Researcher: The target is a barstar family protein from Paenibacillus: MTRIHSASNHFVRLDKRGEVYTLDGEYISDFTTFFIALGEAINGPGGYYGFSLDSISDCLCGGFGTVGPFTIHWKNAHYFLERFEEEWDQEERCYGFSPQQYFMDLLTILVSGGVTVNFFSNKIAKQEGDFEMDIN

The starting nanobody is: EVQLVESGGGLVQPGGSLTLSCAASGSDEIPFYMAWYRQAPGKKRELVAGITIIGSTNYADSVKGRFTISRDNAKNSVYLQMNSLRAEDTAVYYCAVILDIRGDDQHWGQGTLVTVSS

Predicted complex (target, then binder):
């Protein structure tokens, strides 16, 4: 439930729609850093947009700064994709999940909330004809 | 605009091995699903192997234990290691990707011919 208030003490966050949020994947290696990055992209430094499957589901219902439809552009996502299994947190929120099931459940929740998630890497050469062999 | 560039096809003897490669170029978007399909003369195009963005794999029964699919998300590339090749593996092999989780944004390669013959 989101309303516009005329008084500063009653400011209720008006949910945005149709936004595009860019995540810098160089700093995202596990689910904890994903939620931190998402919260900061949506709500600014120290911002919150969930920390678990349940809490992000609640955020998608409104009152936390944005609602679907919106888009997440996840840059350097290969960093997370290569590491999330080995950095898997066995803490309370992850108990009983495999890292793969947790990832797919997260994406399912996001898609169900109207969120599009696009994953990107930085390995695509911009000028394929100039392969000065920067391979190593 | 995504382009799929296949390589590695060719002529090989029965029992031999071959590795197919496919790179998605023209975009740095990591596909949710990458797959190899094949089409032999007079037959319908069929799935050979697929792999999701997190590495979950699926294989046609006819290739299980002989073929292995893998992907490199940093390079947006998918590979098919084909071992113990048989004459019935002769086909045009196609790289395919689905970019989005909903399955709406699909792209196909032009195909590469694999011939298994003595």
């Amino acid at each position: 439930m989101t309303r516009i208030h005329s008084a500063s003490n009653h400011f209720v966050r008006l949910d945005k729609r149709g936004e595009v949020y860019t995540l810098d994947g160089e700093y995202i290696s596990d689910f904890t850093t994903f939620f931190i990055a998402l919260g900061e992209a949506i709500n600014g430094p120290g911002g919150y947009y969930g920390f678990s499957l349940d809490s992000i589901s609640d955020c998608l219902c409104g009152g936390f700064g944005t609602v679907g439809p919106f888009t997440i552009h996840w840059k350097n996502a290969h960093y997370f994709l290569e590491r999330f299994e080995e950095e898997w947190d066995q803490e309370e929120r992850c108990y009983g999940f495999s890292p793969q099931q947790y990832f797919m459940d997260l994406l399912t929740i996001l898609v169900s909330g109207g969120v599009t998630v696009n994953f990107f890497s930085n390995k695509i050469a911009k000028q394929e004809g100039d392969f000065e062999m920067d391979i190593n | 605009e995504v382009q799929l560039v296949e390589s590695g096809g060719g002529l090989v003897q029965p029992g031999g091995s071959l590795t197919l490669s496919c790179a998605a170029s023209g975009s740095d978007e990591i596909p949710f699903y990458m797959a190899w399909y094949r089409q032999a003369p007079g037959k319908k195009r069929e799935l050979v192997a697929g792999i999701t963005i997190i590495g979950s794999t699926n294989y046609a029964d006819s290739v299980k234990g002989r073929f292995t699919i893998s992907r490199d998300n940093a390079k947006n590339s998918v590979y098919l290691q084909m071992n113990s090749l048989r004459a019935e593996d002769t086909a045009v092999y196609y790289c395919a990707v689905i970019l989005d989780i909903r399955g709406d944004d699909q792209h196909w390669g032009q195909g590469t011919l694999v011939t298994v013959s003595s």

Modeller: All structures and binding effects here are computational predictions, not experimental measurements.

Researcher: Numbering sequentially along each chain, does changing binder glutamate 29 to phenylalanine and isoleucine 101 to arginine bring stronger binding?

Modeller: No, predicted binding weakens. Originally, Glu29 in CDR1 hydrogen-bonds to target Asn118, and Ile101 in CDR3 rests against target Leu107 and Val111. Losing that bond or putting charge beside hydrophobic residues could hurt, but the variant cannot be placed reliably.

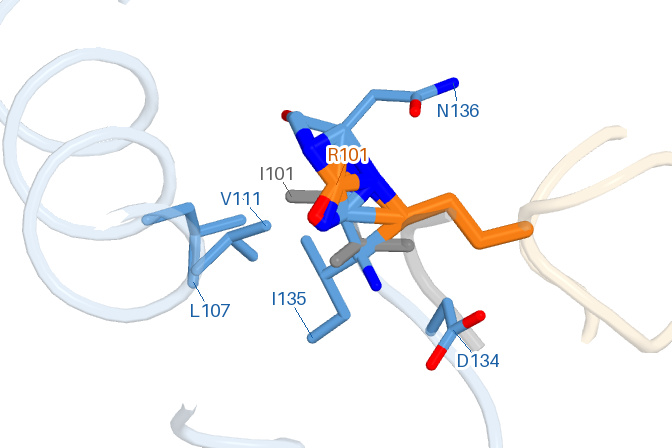
Isoleucine 101 to arginine near target Leu107 and Val111, with the old side chain gray, the new orange and the target's residues blue. Only one of the repeated predictions is pictured each time, with dashes for its possible hydrogen bonds; the discussion ignores those that don't recur across predictions.

Researcher: Does isoleucine 53 to aspartate strengthen or weaken the complex?

Modeller: It weakens the modelled complex greatly. Ile53 in CDR2 lies against target Leu81 and Phe119. The variant's pose is uncertain, but burying a carboxylate in that oily patch is probably costly.

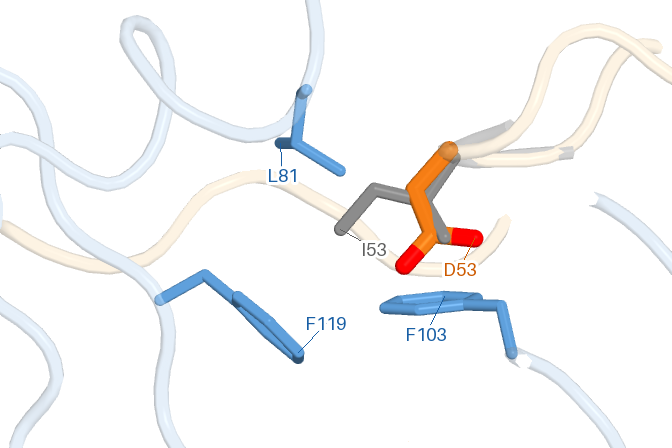
Isoleucine 53 to aspartate, overlaid on the earlier pose beside target Leu81, Phe103 and Phe119.

Researcher: Are threonine 52 to isoleucine and isoleucine 54 to valine tolerated without loss of affinity?

Modeller: Yes, predicted affinity even improves, making this the current lead. In CDR2, Thr52 has no stable contact, whereas Ile52 grazes target Met104. Val54 keeps target Gln100, Phe103 and Met104 but loses Phe84, and binder Ile101 leaves target Leu107. Added hydrophobic surface at 52 may help, though the contacts do not clearly explain the gain.

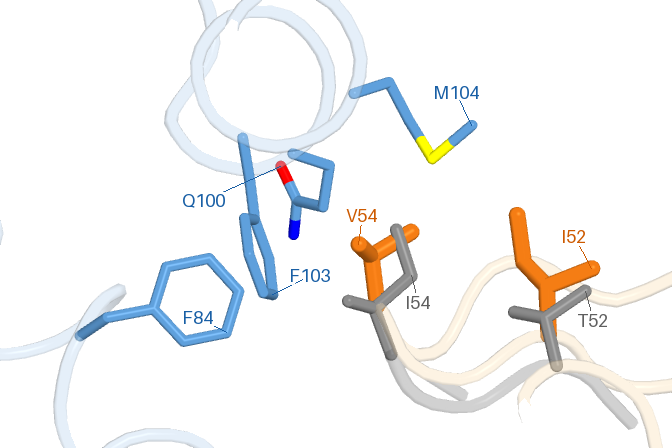
Threonine 52 to isoleucine and isoleucine 54 to valine, with target Phe84, Gln100, Phe103 and Met104.

Researcher: Should I worry that valine 54 to isoleucine and aspartate 105 to asparagine might wreck binding?

Modeller: No, they are expected to enhance it, and both carry forward. The restored Ile54 reaches target Phe84 again. Binder Ile53 gains target Phe103 and binder Ile101 regains target Leu107, although binder Ile30 loses target Leu81. Position 105 in CDR3 makes no lasting contact either way, so fuller packing is a plausible cause, but neither substitution is tested alone.

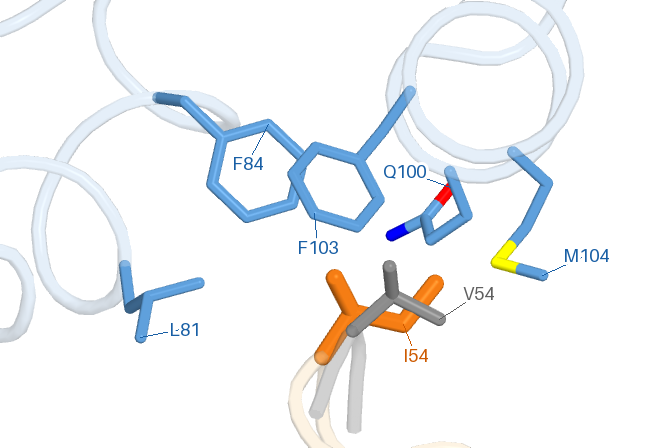
Valine 54 to isoleucine, with target Phe84, Gln100, Phe103 and Met104.

Researcher: Do aspartate 28 to leucine and isoleucine 101 to methionine give stronger binding than the current lead?

Modeller: No, computed binding weakens sharply. In CDR1, Leu28 keeps the backbone hydrogen bonds to target Ser121 but trades target Phe120 for Asn122. Met101 retains target Leu107 and Val111 and adds Thr108. These contacts leave so large a drop unexplained.

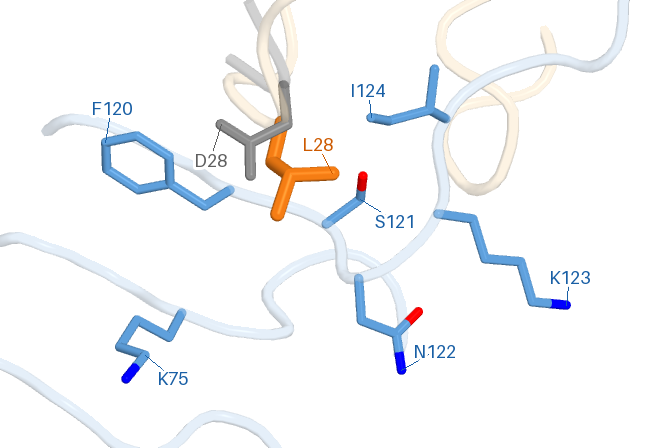
Aspartate 28 to leucine, with target Phe120, Ser121 and Asn122.

Researcher: Does isoleucine 101 to threonine strengthen or weaken the complex?

Modeller: It greatly strengthens the predicted complex and becomes the current lead. The pose shifts: Thr101 keeps target Leu107, gives up Val111 and meets Val117 and Phe119. Both its backbone and its hydroxyl hydrogen-bond to the backbone of target Val117, suggesting that a small polar side chain lets CDR3 pair with this strand. Binder Asp100 also gains target Thr116, and framework Asn76 gains target Ile124, while binder Ile30 leaves target Ala77 and His78.

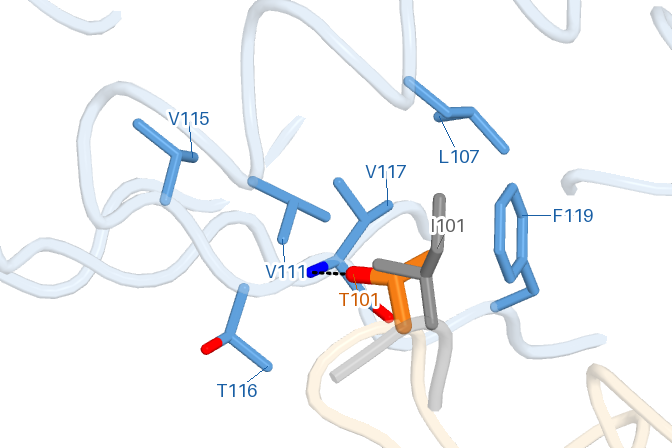
Isoleucine 101 to threonine, with the old binder overlaid on the new pose, near target Leu107, Val111, Val117 and Phe119.

Researcher: Are aspartate 28 to glycine and isoleucine 53 to valine tolerated?

Modeller: No, much predicted affinity is lost. Gly28 preserves the backbone bond to target Ser121, but the shorter Val53 no longer reaches target Phe119. Binder Thr101 also loses its packing against target Val117 and Phe119. A hydrophobic gap, a more flexible CDR1, or both may be responsible.

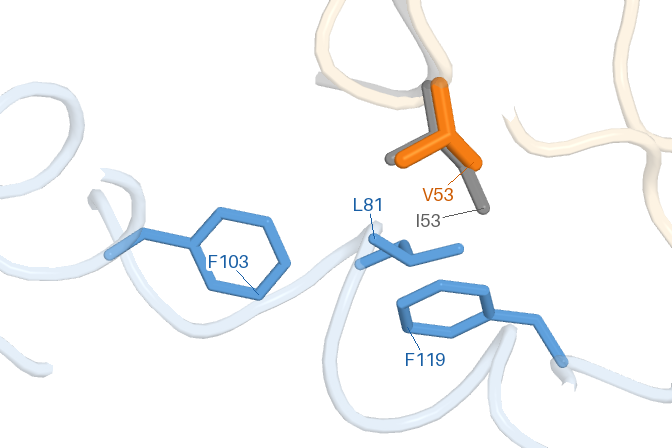
Isoleucine 53 to valine, with target Leu81, Phe103 and Phe119.

Researcher: I'm worried aspartate 28 to phenylalanine and arginine 102 to glycine might wreck binding. Should I be?

Modeller: No, modelled binding is about the same, so the current lead stays. Phe28 keeps the backbone bond to target Ser121 and adds contact with Ala125. In CDR3, Gly102 only brushes target Thr116, where arginine rests more fully, and binder Thr101 loses target Phe119. The effects may be small or may cancel.

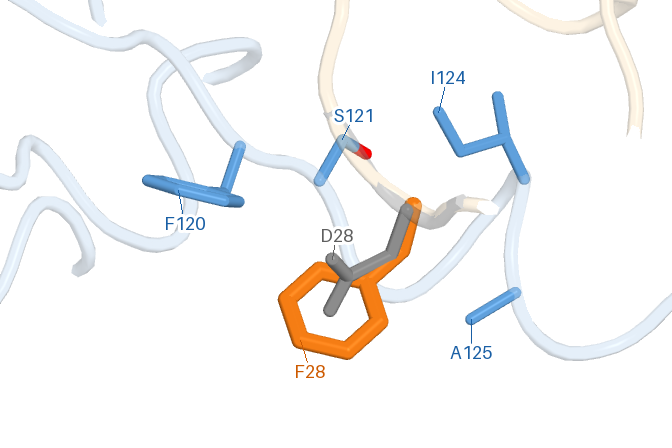
Aspartate 28 to phenylalanine, with target Ser121 and Ala125.

Researcher: Do serine 27 to threonine and isoleucine 52 to phenylalanine bring stronger binding?

Modeller: No, binding is predicted to weaken. Position 27 in CDR1 loses its faint touch on target Ile124, and binder Asp100 loses target Asn118. Phe52 meets target Met104 as isoleucine does, so its ring may add bulk without useful contact.

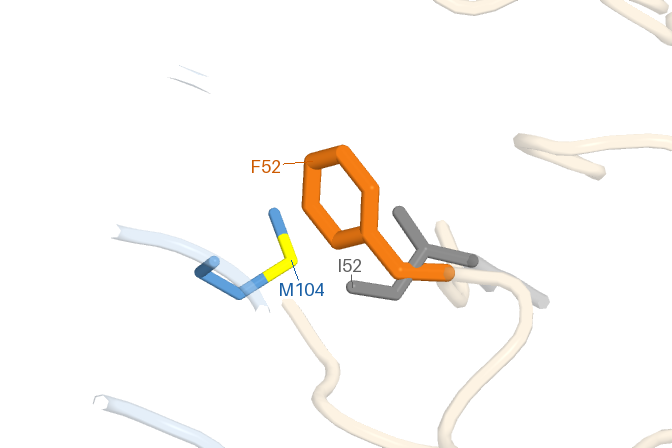
Isoleucine 52 to phenylalanine, beside target Met104.

Researcher: Do glutamate 29 to phenylalanine and phenylalanine 32 to tyrosine strengthen or weaken the complex?

Modeller: They weaken the computed complex. Phe29 still lies against target Asn118 and Phe120 but cannot form glutamate's hydrogen bond to Asn118. Tyr32, also in CDR1, retains target Leu107. The pose shifts, and binder Asp100 leaves target Asn118. Either the missing bond or the added hydroxyl could contribute.

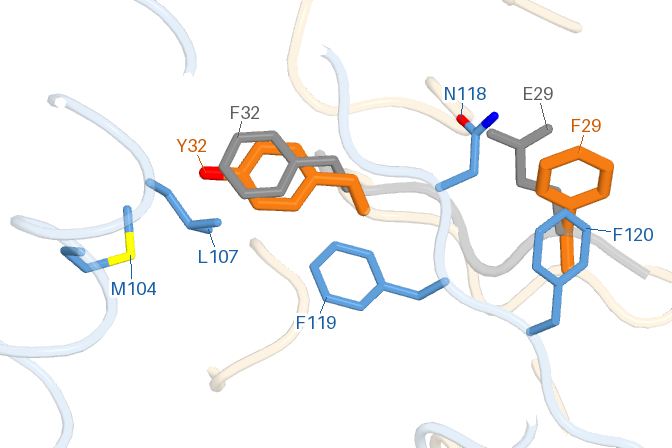
Glutamate 29 to phenylalanine and phenylalanine 32 to tyrosine, with target Leu107, Asn118 and Phe120.

Researcher: Is glutamate 29 to phenylalanine tolerated alongside isoleucine 54 to alanine?

Modeller: No, predicted affinity falls steeply. The hydrogen bond to target Asn118 disappears again, and Ala54 keeps target Phe103 while losing Phe84, Gln100 and Met104. Alanine seems too small to cover this helical surface, though the trial does not separate the two effects.

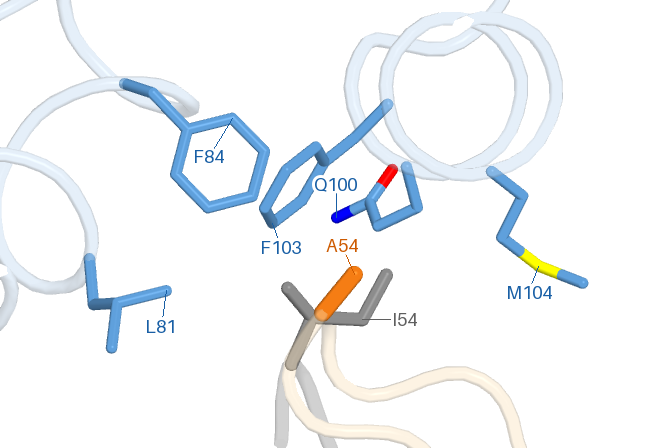
Isoleucine 54 to alanine, with target Phe84, Gln100, Phe103 and Met104.

Researcher: Should I worry about glycine 26 to serine?

Modeller: No, it seems to leave predicted binding alone. Neither residue at this CDR1 position holds a contact with the target, and the current lead keeps glycine.

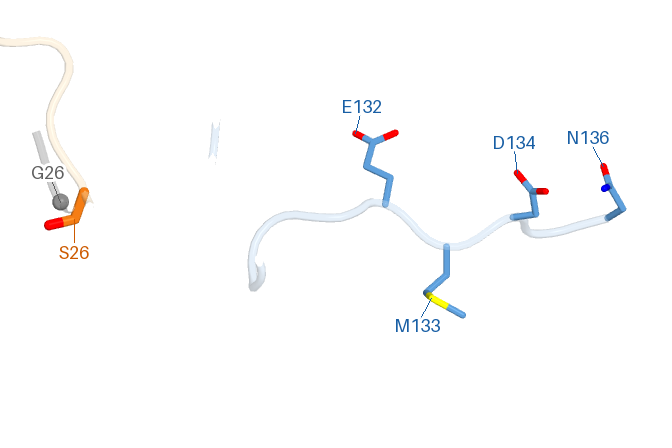
Glycine 26 to serine, with target Glu132, Met133, Asp134 and Asn136.

Researcher: Do glutamate 29 to serine and isoleucine 53 to leucine give stronger binding?

Modeller: No, modelled binding weakens. The short Ser29 keeps target Phe120 but loses Asn118, hydrogen bond included. Leu53 touches target Leu81, Phe103 and Phe119 just as isoleucine does. The visible loss is at 29, although leucine's different branching may also matter.

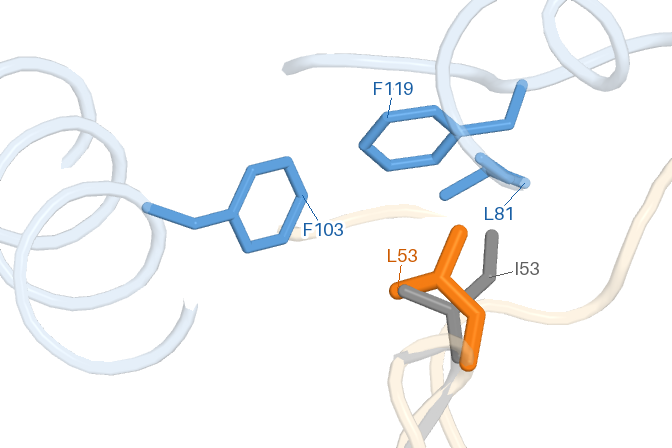
Isoleucine 53 to leucine, with target Leu81, Phe103 and Phe119.

Researcher: Do glutamate 29 to isoleucine and isoleucine 53 to phenylalanine strengthen or weaken the complex?

Modeller: They are predicted to weaken it severely. Nonpolar Ile29 also loses target Asn118. Phe53 keeps the same hydrophobic partners, but its ring may crowd them. Binder Arg102 gains target Val111 and Val115, apparently too little compensation, while binder Asn76 and Asp100 lose target Ile124 and Asn118, respectively.

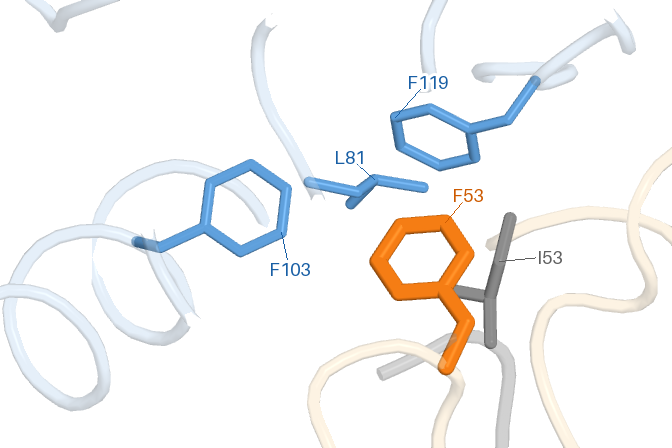
Isoleucine 53 to phenylalanine, with target Leu81, Phe103 and Phe119.

Researcher: Is serine 27 to lysine tolerated without loss of affinity?

Modeller: Yes, computed affinity is essentially unchanged, and the current lead stays. Ser27 only skims target Ile124 and Lys27 finds no consistent partner, so little seems to depend on this side chain.

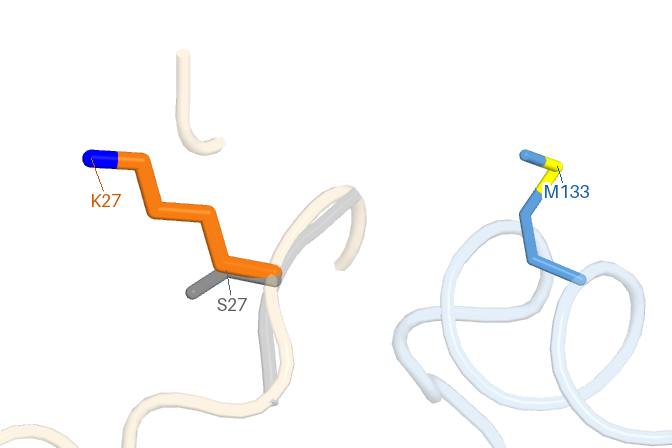
Serine 27 to lysine, with target Met133.

Researcher: Which design is best overall?

Modeller: The one carrying threonine 52 to isoleucine, isoleucine 101 to threonine and aspartate 105 to asparagine. Its interface is confidently modelled, and its predicted binding is far better than the starting nanobody's: EVQLVESGGGLVQPGGSLTLSCAASGSDEIPFYMAWYRQAPGKKRELVAGIIIIGSTNYADSVKGRFTISRDNAKNSVYLQMNSLRAEDTAVYYCAVILDTRGDNQHWGQGTLVTVSS

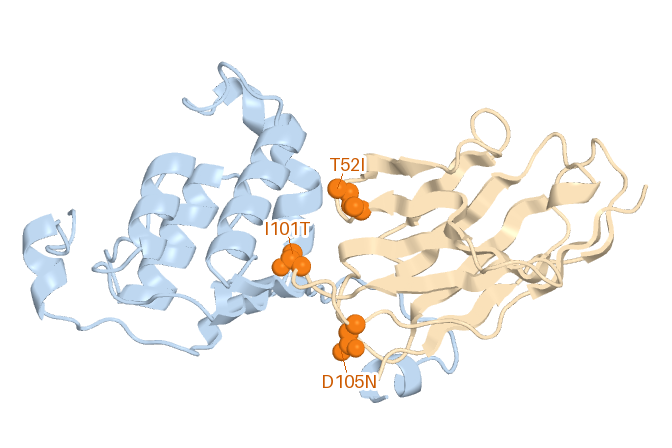
The final complex, with the target pale blue, the binder pale orange and the side chains that differ from the start as orange spheres.

Researcher: What does this target want from a binder?

Modeller: The predictions favor hydrogen bonds along the target's stretch from Val117 to Ser121, made by binder Thr101, Glu29 and the backbones of Ile30 and Asp28. Threonine at 101 has the clearest support, because it improves the design on its own. They also favor hydrophobic cover for the target's helices, from binder Phe32 and isoleucines at 52, 53 and 54.

They argue against aspartate at binder position 53. Less directly, since the evidence comes from paired substitutions, they disfavor reshaping Ile53, enlarging Ile52, cutting Ile54 to alanine or removing Glu29's hydrogen bond. Binder positions 26 and 27 accept the single substitutions tried, with no predicted gain.